# Tuning a minibinder against MT3179

An arginine-rich surface poses a particular chemical problem. Each arginine ends in a charged group that is costly to remove from water, yet its flexible stem offers room for nonpolar packing, and a binder has to accommodate both. The site here was such a surface on MT3179, an uncharacterized HTH-type transcriptional regulator from Mycobacterium tuberculosis.

Target sequence: MAVSDLSHRFEGESVGRALELVGERWTLLILREAFFGVRRFGQLARNLGIPRPTLSSRLRMLVELGLFDRVPYSSDPERHEYRLTEAGRDLFAAIVVLMQWGDEYLPRPEGPPIKLRHHTCGEHADPRLICTHCGEEITARNVTPEPGPGFKAKLASS

Starting minibinder, 81 residues: PSAEELFKRLLELVKNNASSEEIIAVLEQLIEAFKDQPELRDDMIFLKQYFEGDKDFMLTKEDAIDIIIEDAKEWRRRLAQ

Here is the predicted structure of the unmutated complex.
Amino acid sequence: MAVSDLSHRFEGESVGRALELVGERWTLLILREAFFGVRRFGQLARNLGIPRPTLSSRLRMLVELGLFDRVPYSSDPERHEYRLTEAGRDLFAAIVVLMQWGDEYLPRPEGPPIKLRHHTCGEHADPRLICTHCGEEITARNVTPEPGPGFKAKLASS
Amino acid sequence: PSAEELFKRLLELVKNNASSEEIIAVLEQLIEAFKDQPELRDDMIFLKQYFEGDKDFMLTKEDAIDIIIEDAKEWRRRLAQ
Repeated sequence: MAVSDLSHRFEGESVGRALELVGERWTLLILREAFFGVRRFGQLARNLGIPRPTLSSRLRMLVELGLFDRVPYSSDPERHEYRLTEAGRDLFAAIVVLMQWGDEYLPRPEGPPIKLRHHTCGEHADPRLICTHCGEEITARNVTPEPGPGFKAKLASS
Repeated sequence: PSAEELFKRLLELVKNNASSEEIIAVLEQLIEAFKDQPELRDDMIFLKQYFEGDKDFMLTKEDAIDIIIEDAKEWRRRLAQ
């Protein structure tokens, strides 16, 4: 399959599938808050300024998709919090890349509002995409997309 | 009745486990009272849906009570300008 054939629509494209689930602005911001340890409905609503019906709908979707668990933390009165699942935590890298891009291309005069301290080395994190085979940084200029085992070209019909 | 009186009635009905019919009737009055206040109106519509039996597992009765209390405070803040 040539690279030019990949410029046509094909079924089940992975970024598009992910964006159908988490590509909405409020959804990504809810994930960010959860990474920062905010897990309760009222706290999420206040921190984000998100309308409560919207927050409820997004949290339901995220739980149904398996990105959050709804966990009781009180029984009298009954109250719940929303904890990231492993699948939800695996989106951390995407949030960090968006934050880095925003800090670089949408800079504030005061500098970045948030820095991430890496507990292992004690430094502020500056993550990069690294090839696990050779250790080089992966960039847009040094990869070529190829069809994988799940590639299915769209049918040529209108 | 004023929106403040309606909020007090609504909270009383929910805390005392009144019928969904009674609760929805007050919510409908609040929806009309807030037709020019879209954030408050949308919350009342959301609460109406909850009490109509579309019980979103994201909310408990205690969450509904919290929303009522916070919206009553917001309305008082808007009146004070």

All structures and binding changes described here were computed predictions, not experimental observations. Each trial was made on the current lead, meaning the best design up to that point, and compared with it. Edited positions always belong to the binder.

## Trial 1: L to A at position 59

In the computational screen, L to A at position 59 was predicted to weaken binding. Alanine removed most of a hydrophobic side chain from a binder loop. Neither the starting design nor this variant could be placed reliably on the target, so I could not trace the loss to a contact.

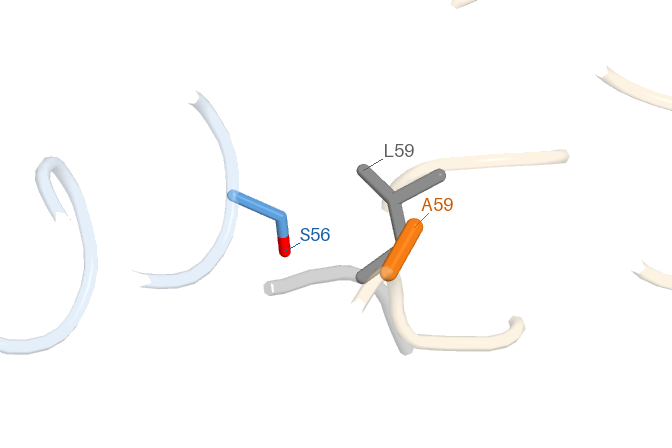
L to A at position 59 near target S56, with the old binder overlaid on the new pose, the old side chain gray, the new one orange and the target blue. Throughout, dashed lines are the polar contacts of just the one model drawn; a bond that most other predictions lack is treated as absent in the text.

## Trial 2: D to Y at position 54

With D to Y at position 54 installed, the design was expected to be an inferior binder. The loop traded a small acid for a bulky neutral ring. Giving up negative charge could be costly against a basic surface, but both poses were too uncertain to confirm that.

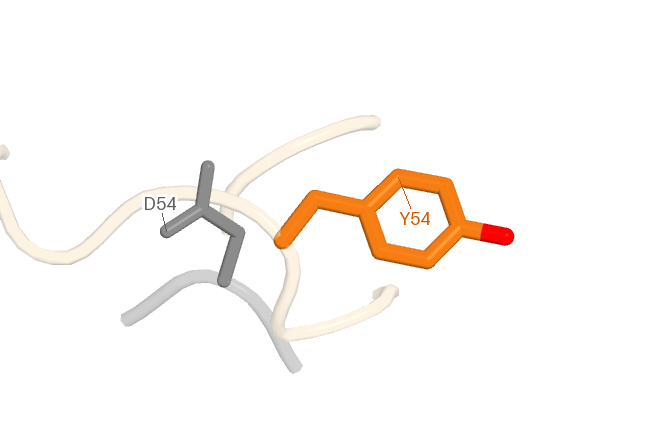
D to Y at position 54, with the old binder overlaid on the new pose and no target residue near enough to draw.

## Trial 3: D to V at position 42 and L to Q at position 59

Checked in silico, D to V at position 42 with L to Q at position 59 looked like a downgrade. Valine, a relatively poor helix former, entered binder helix 3, while the loop leucine became polar. Either could have hurt, and there was no dependable pose to consult.

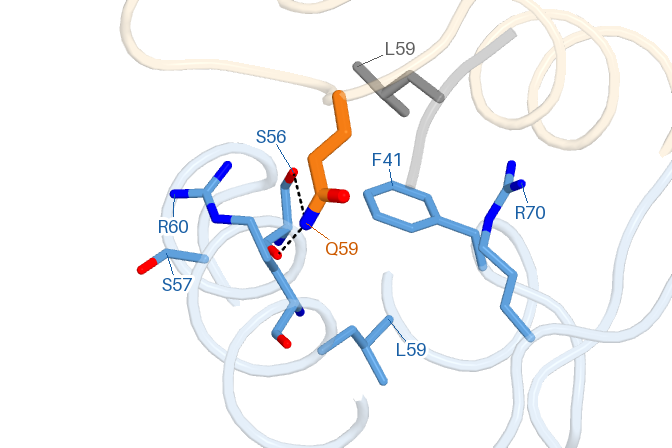
L to Q at position 59, with target F41, S56, S57, L59, R60 and R70.

## Trial 4: F to E at position 57 and I to Y at position 67

Together, F to E at position 57 and I to Y at position 67 were predicted to weaken binding. The loop exchanged an aromatic for an acid, and binder helix 4 took on a larger side chain. With the placement still unresolved, I could say only that extra negative charge did not guarantee a gain.

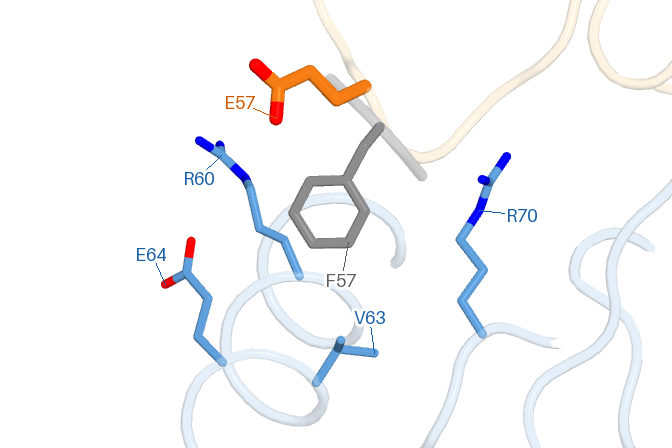
F to E at position 57, with target R60, V63, E64 and R70.

## Trial 5: E to D at position 62

With E to D at position 62, the model anticipated a poorer binder. The edit kept the charge near the start of helix 4 but shortened its reach by one methylene. No trustworthy contacts were available to explain the result.

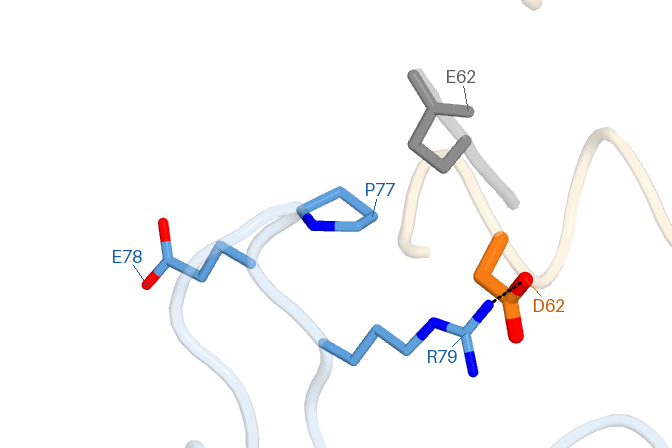
E to D at position 62, with target P77, E78 and R79.

## Trial 6: E to N at position 62

In silico, E to N at position 62 also looked like a step down. Asparagine is about the size of aspartate but neutral, so a short polar side chain had now lost with or without charge. Both form helices less readily than glutamate, a possible cause that the uncertain poses left untested.

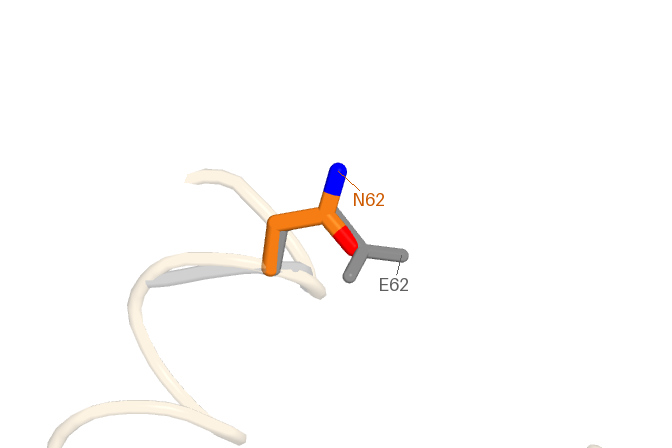
E to N at position 62, with the old binder overlaid on the new pose and no target residue within drawing distance.

## Trial 7: K to D at position 15 and D to T at position 43

The screen predicted weaker binding for K to D at position 15 combined with D to T at position 43. One reversed a charge on binder helix 1, and the other removed an acid from helix 3. Their effects could not be separated, the docking remained ambiguous, and the starting design stayed the current lead.

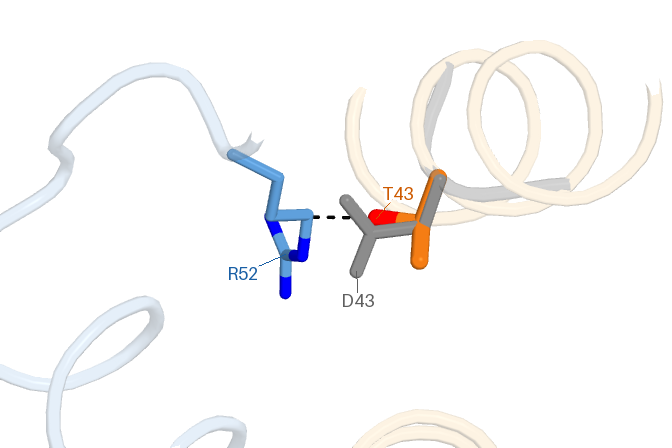
D to T at position 43 near target R52, with the old binder overlaid on the new pose.

## Trial 8: T to S at position 60 and D to E at position 66

With T to S at position 60 and D to E at position 66 installed, the design was expected to be a superior binder. It also gave the first well-defined pose. Binder S60, in the loop, grazed target R70 and E78, while binder E66 on helix 4 formed a salt bridge with target R46.

Losing threonine's methyl group may have let the loop settle, or the longer acid may have supplied useful reach. This trial could not distinguish the two, and both edits were carried forward.

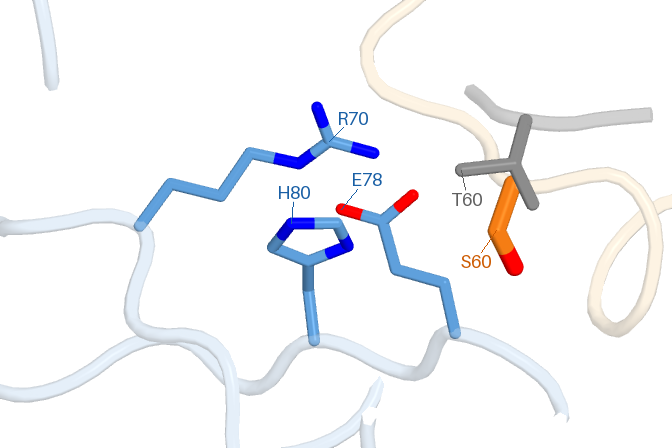
T to S at position 60, with target R70, E78 and H80.

## Trial 9: F to Q at position 46 and M to D at position 58

Checked in silico, F to Q at position 46 with M to D at position 58 looked like a wash. Binder F46 on helix 3 had rested against target R52, P53 and S56. In the loop, binder M58 had lain against target R60, V63, R70 and Y82, its backbone hydrogen-bonded to that tyrosine.

The variant docked differently. Binder Q46 met target P51 and P53 and hydrogen-bonded to both the backbone and side chain of target T54. Binder D58 still touched target R60 but sat near the like charge of target E64. The new hydrogen bonds may have offset lost packing and repulsion. Neither edit was kept.

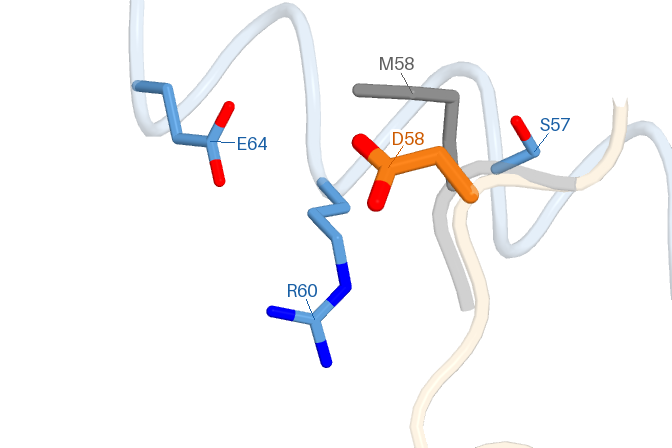
M to D at position 58 with target S57, R60 and E64, the old binder overlaid on the new pose.

## Trial 10: E to G at position 62

E to G at position 62 was predicted to strengthen binding slightly. Binder E62 had leaned on target P77 and R79, forming a salt bridge with the latter. Glycine instead made a backbone-to-backbone hydrogen bond with target E78. Elsewhere, binder E66 picked up a salt bridge to target R79, binder K61 reached target P77, and binder F46 reached target F41.

Merely shortening this side chain had lost twice, though in an earlier background. Removing it perhaps allowed the two backbones to approach closely enough to repay glycine's cost in a helix. This variant became the current lead.

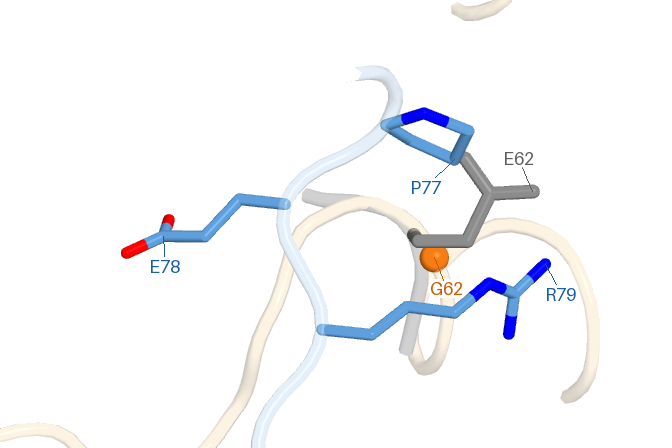
E to G at position 62, with target P77, E78 and R79.

## Trial 11: D to W at position 43

With D to W at position 43, the model anticipated a far inferior binder. Binder D43 had sat against target R52 in a salt bridge, and with tryptophan the complex no longer had a reliable pose. The likely cause was the lost charge pair, perhaps compounded by bulk. Trial 7 had also removed this acid and lost, although alongside another edit.

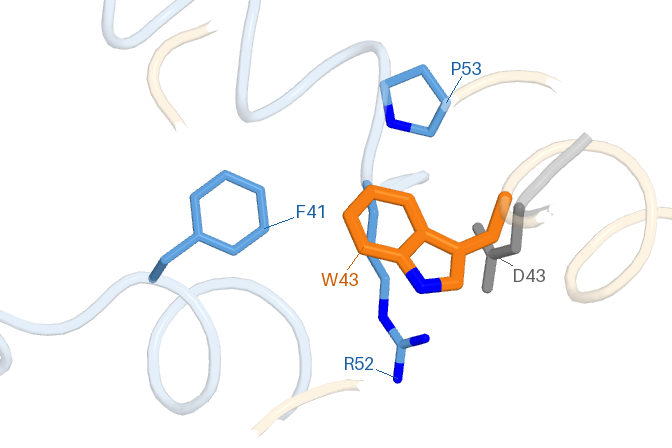
D to W at position 43, with target F41, R52 and P53.

## Trial 12: M to K at position 58

In silico, M to K at position 58 looked like a downgrade. In the current lead, methionine spanned target S56, R60, V63 and R70. Lysine retained only R60 and brought a positive charge close to it.

The pose shifted. Binder K15 met target P77, binder F57 met target P53, and binder D43 paired with target R46. However, binder F46 lost target F41 and S56, and binder G62 lost its backbone hydrogen bond. Since aspartate had also packed less broadly here, I inferred that this patch suited a neutral side chain.

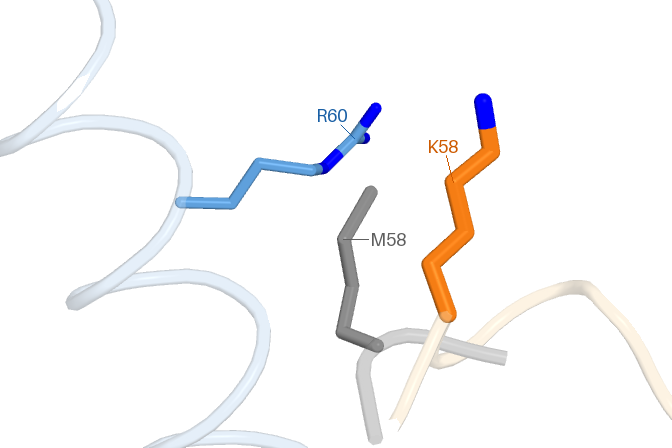
M to K at position 58 near target R60, with the old binder overlaid on the new pose.

## Trial 13: S to Q at position 60

The screen predicted that S to Q at position 60 would weaken binding greatly. Serine had only brushed target R70, E78, R79 and H80, yet glutamine left the binder without a credible placement. Light contact need not mean spare room. A tight space would fit both this result and the earlier gain when threonine gave way to serine as part of a pair.

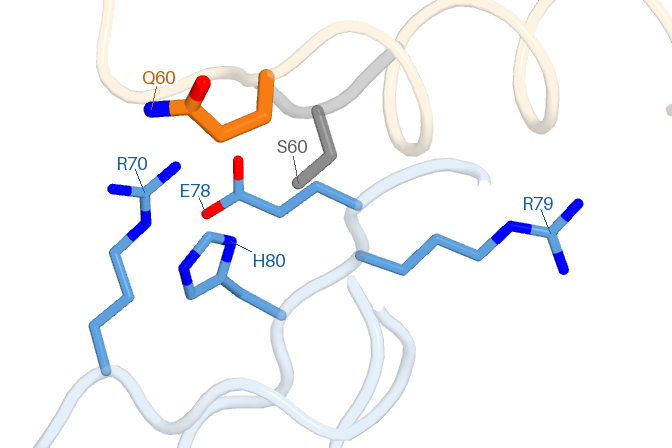
S to Q at position 60, with target R70, E78, R79 and H80.

## Trial 14: F to L at position 46

With F to L at position 46 installed, the design was expected to be a far superior binder. Phenylalanine had contacted target F41, R52, P53 and S56, whereas leucine kept just R52 and P53. Meanwhile, binder D54 gained a salt bridge with target R60.

The local contacts alone did not explain so large a gain. The smaller side chain may have let helix 3 and the following loop seat more comfortably. The edit was carried forward.

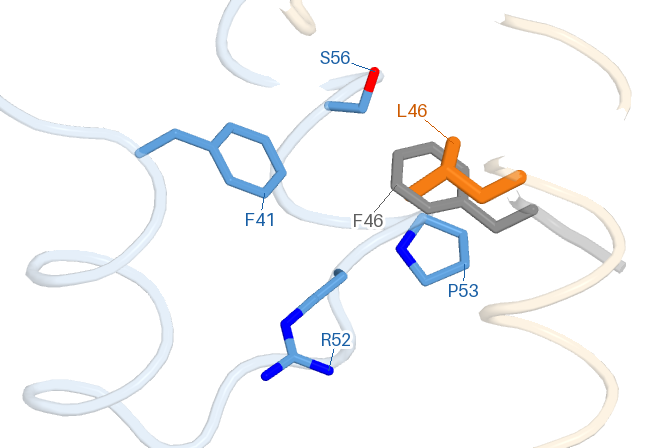
F to L at position 46, with target F41, R52, P53 and S56.

## Trial 15: E to D at position 66

Checked in silico, E to D at position 66 looked like an upgrade. In the current lead, glutamate paired with target R46, and the shorter aspartate paired with target R79 instead. With charge unchanged, the difference probably lay in geometry.

The edit was kept, restoring the starting residue. That suggested serine had driven the gain in trial 8, although the intervening edits could have changed which acid fitted best.

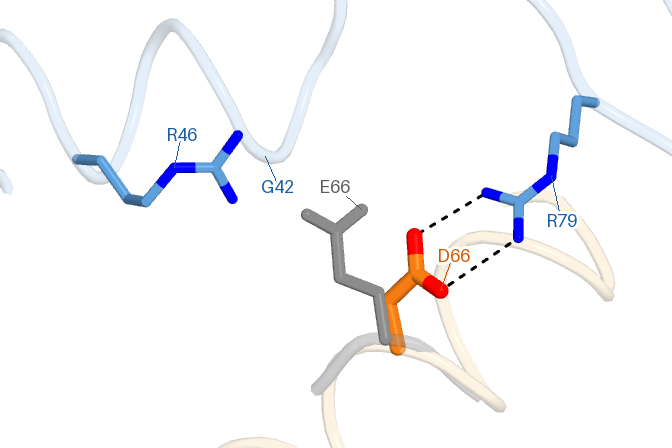
E to D at position 66, with target G42, R46 and R79.

## Trial 16: D to F at position 42

D to F at position 42 was predicted to weaken binding sharply. Both side chains made only glancing contact with target P53, and the visible changes lay in the binder loop. Binder D54 lost its salt bridge to target R60, and binder M58 lost its packing against target Y82. Binder D56 gained a backbone hydrogen bond to target R60 but came near the like charge of target E64. The damage therefore seemed indirect, and the edit was dropped.

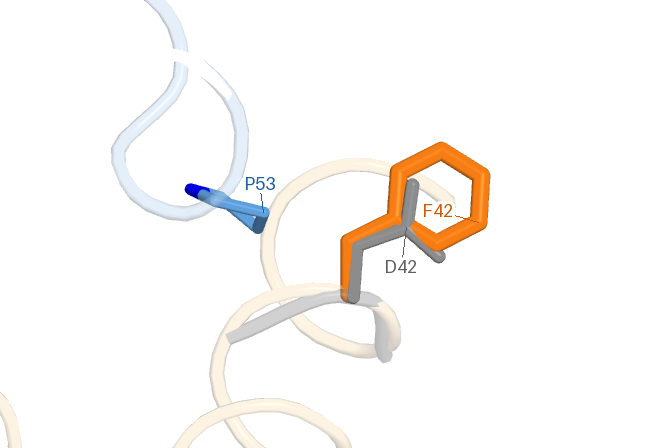
D to F at position 42, with target P53.

## The resulting design

The best design came from trial 15 and was predicted to bind far better than the start, with a confidently modelled interface. Its net edits were F to L at position 46, T to S at position 60 and E to G at position 62.

Final sequence: PSAEELFKRLLELVKNNASSEEIIAVLEQLIEAFKDQPELRDDMILLKQYFEGDKDFMLSKGDAIDIIIEDAKEWRRRLAQ

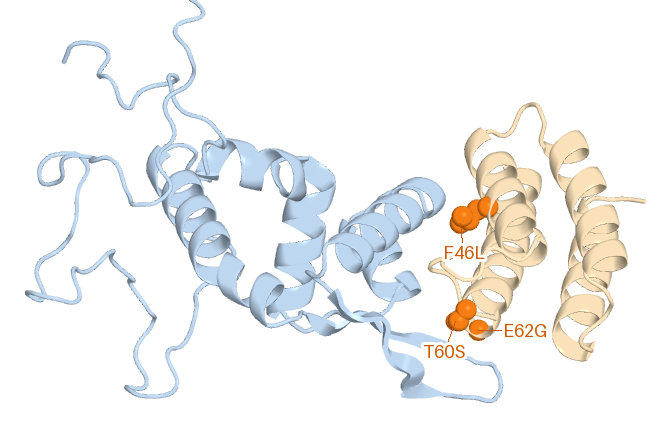
The whole final complex, with the target pale blue, the binder pale orange and side chains that differ from the start as orange spheres.

## What this target wants from a binder

The predictions favored acids placed to meet individual arginines. Binder D43, E70 and D71 converged on target R52, with E70 also reaching target R46. Binder D54 paired with target R60, and binder D66 with target R79. Positions 70 and 71 were never varied, so their importance rested on the modelled structure alone.

Among those charges, the predictions favored medium-sized nonpolar side chains. Binder L46 lay against target R52 and P53, binder M58 against target L59, R60, R70 and Y82, and binder L59 against target F41. The binder backbone at positions 58 and 59 added hydrogen bonds to target Y82 and R70, respectively. Beside the target's P77–E78 loop, very small residues fared best: binder S60 and G62 both hydrogen-bonded to the E78 backbone, while binder K61 and I65 rested on P77.

The predictions argued against replacing the acids at binder positions 42, 43 and 54 with aromatics, putting a positive charge at 58, trimming the leucine at 59, or enlarging the serine at 60.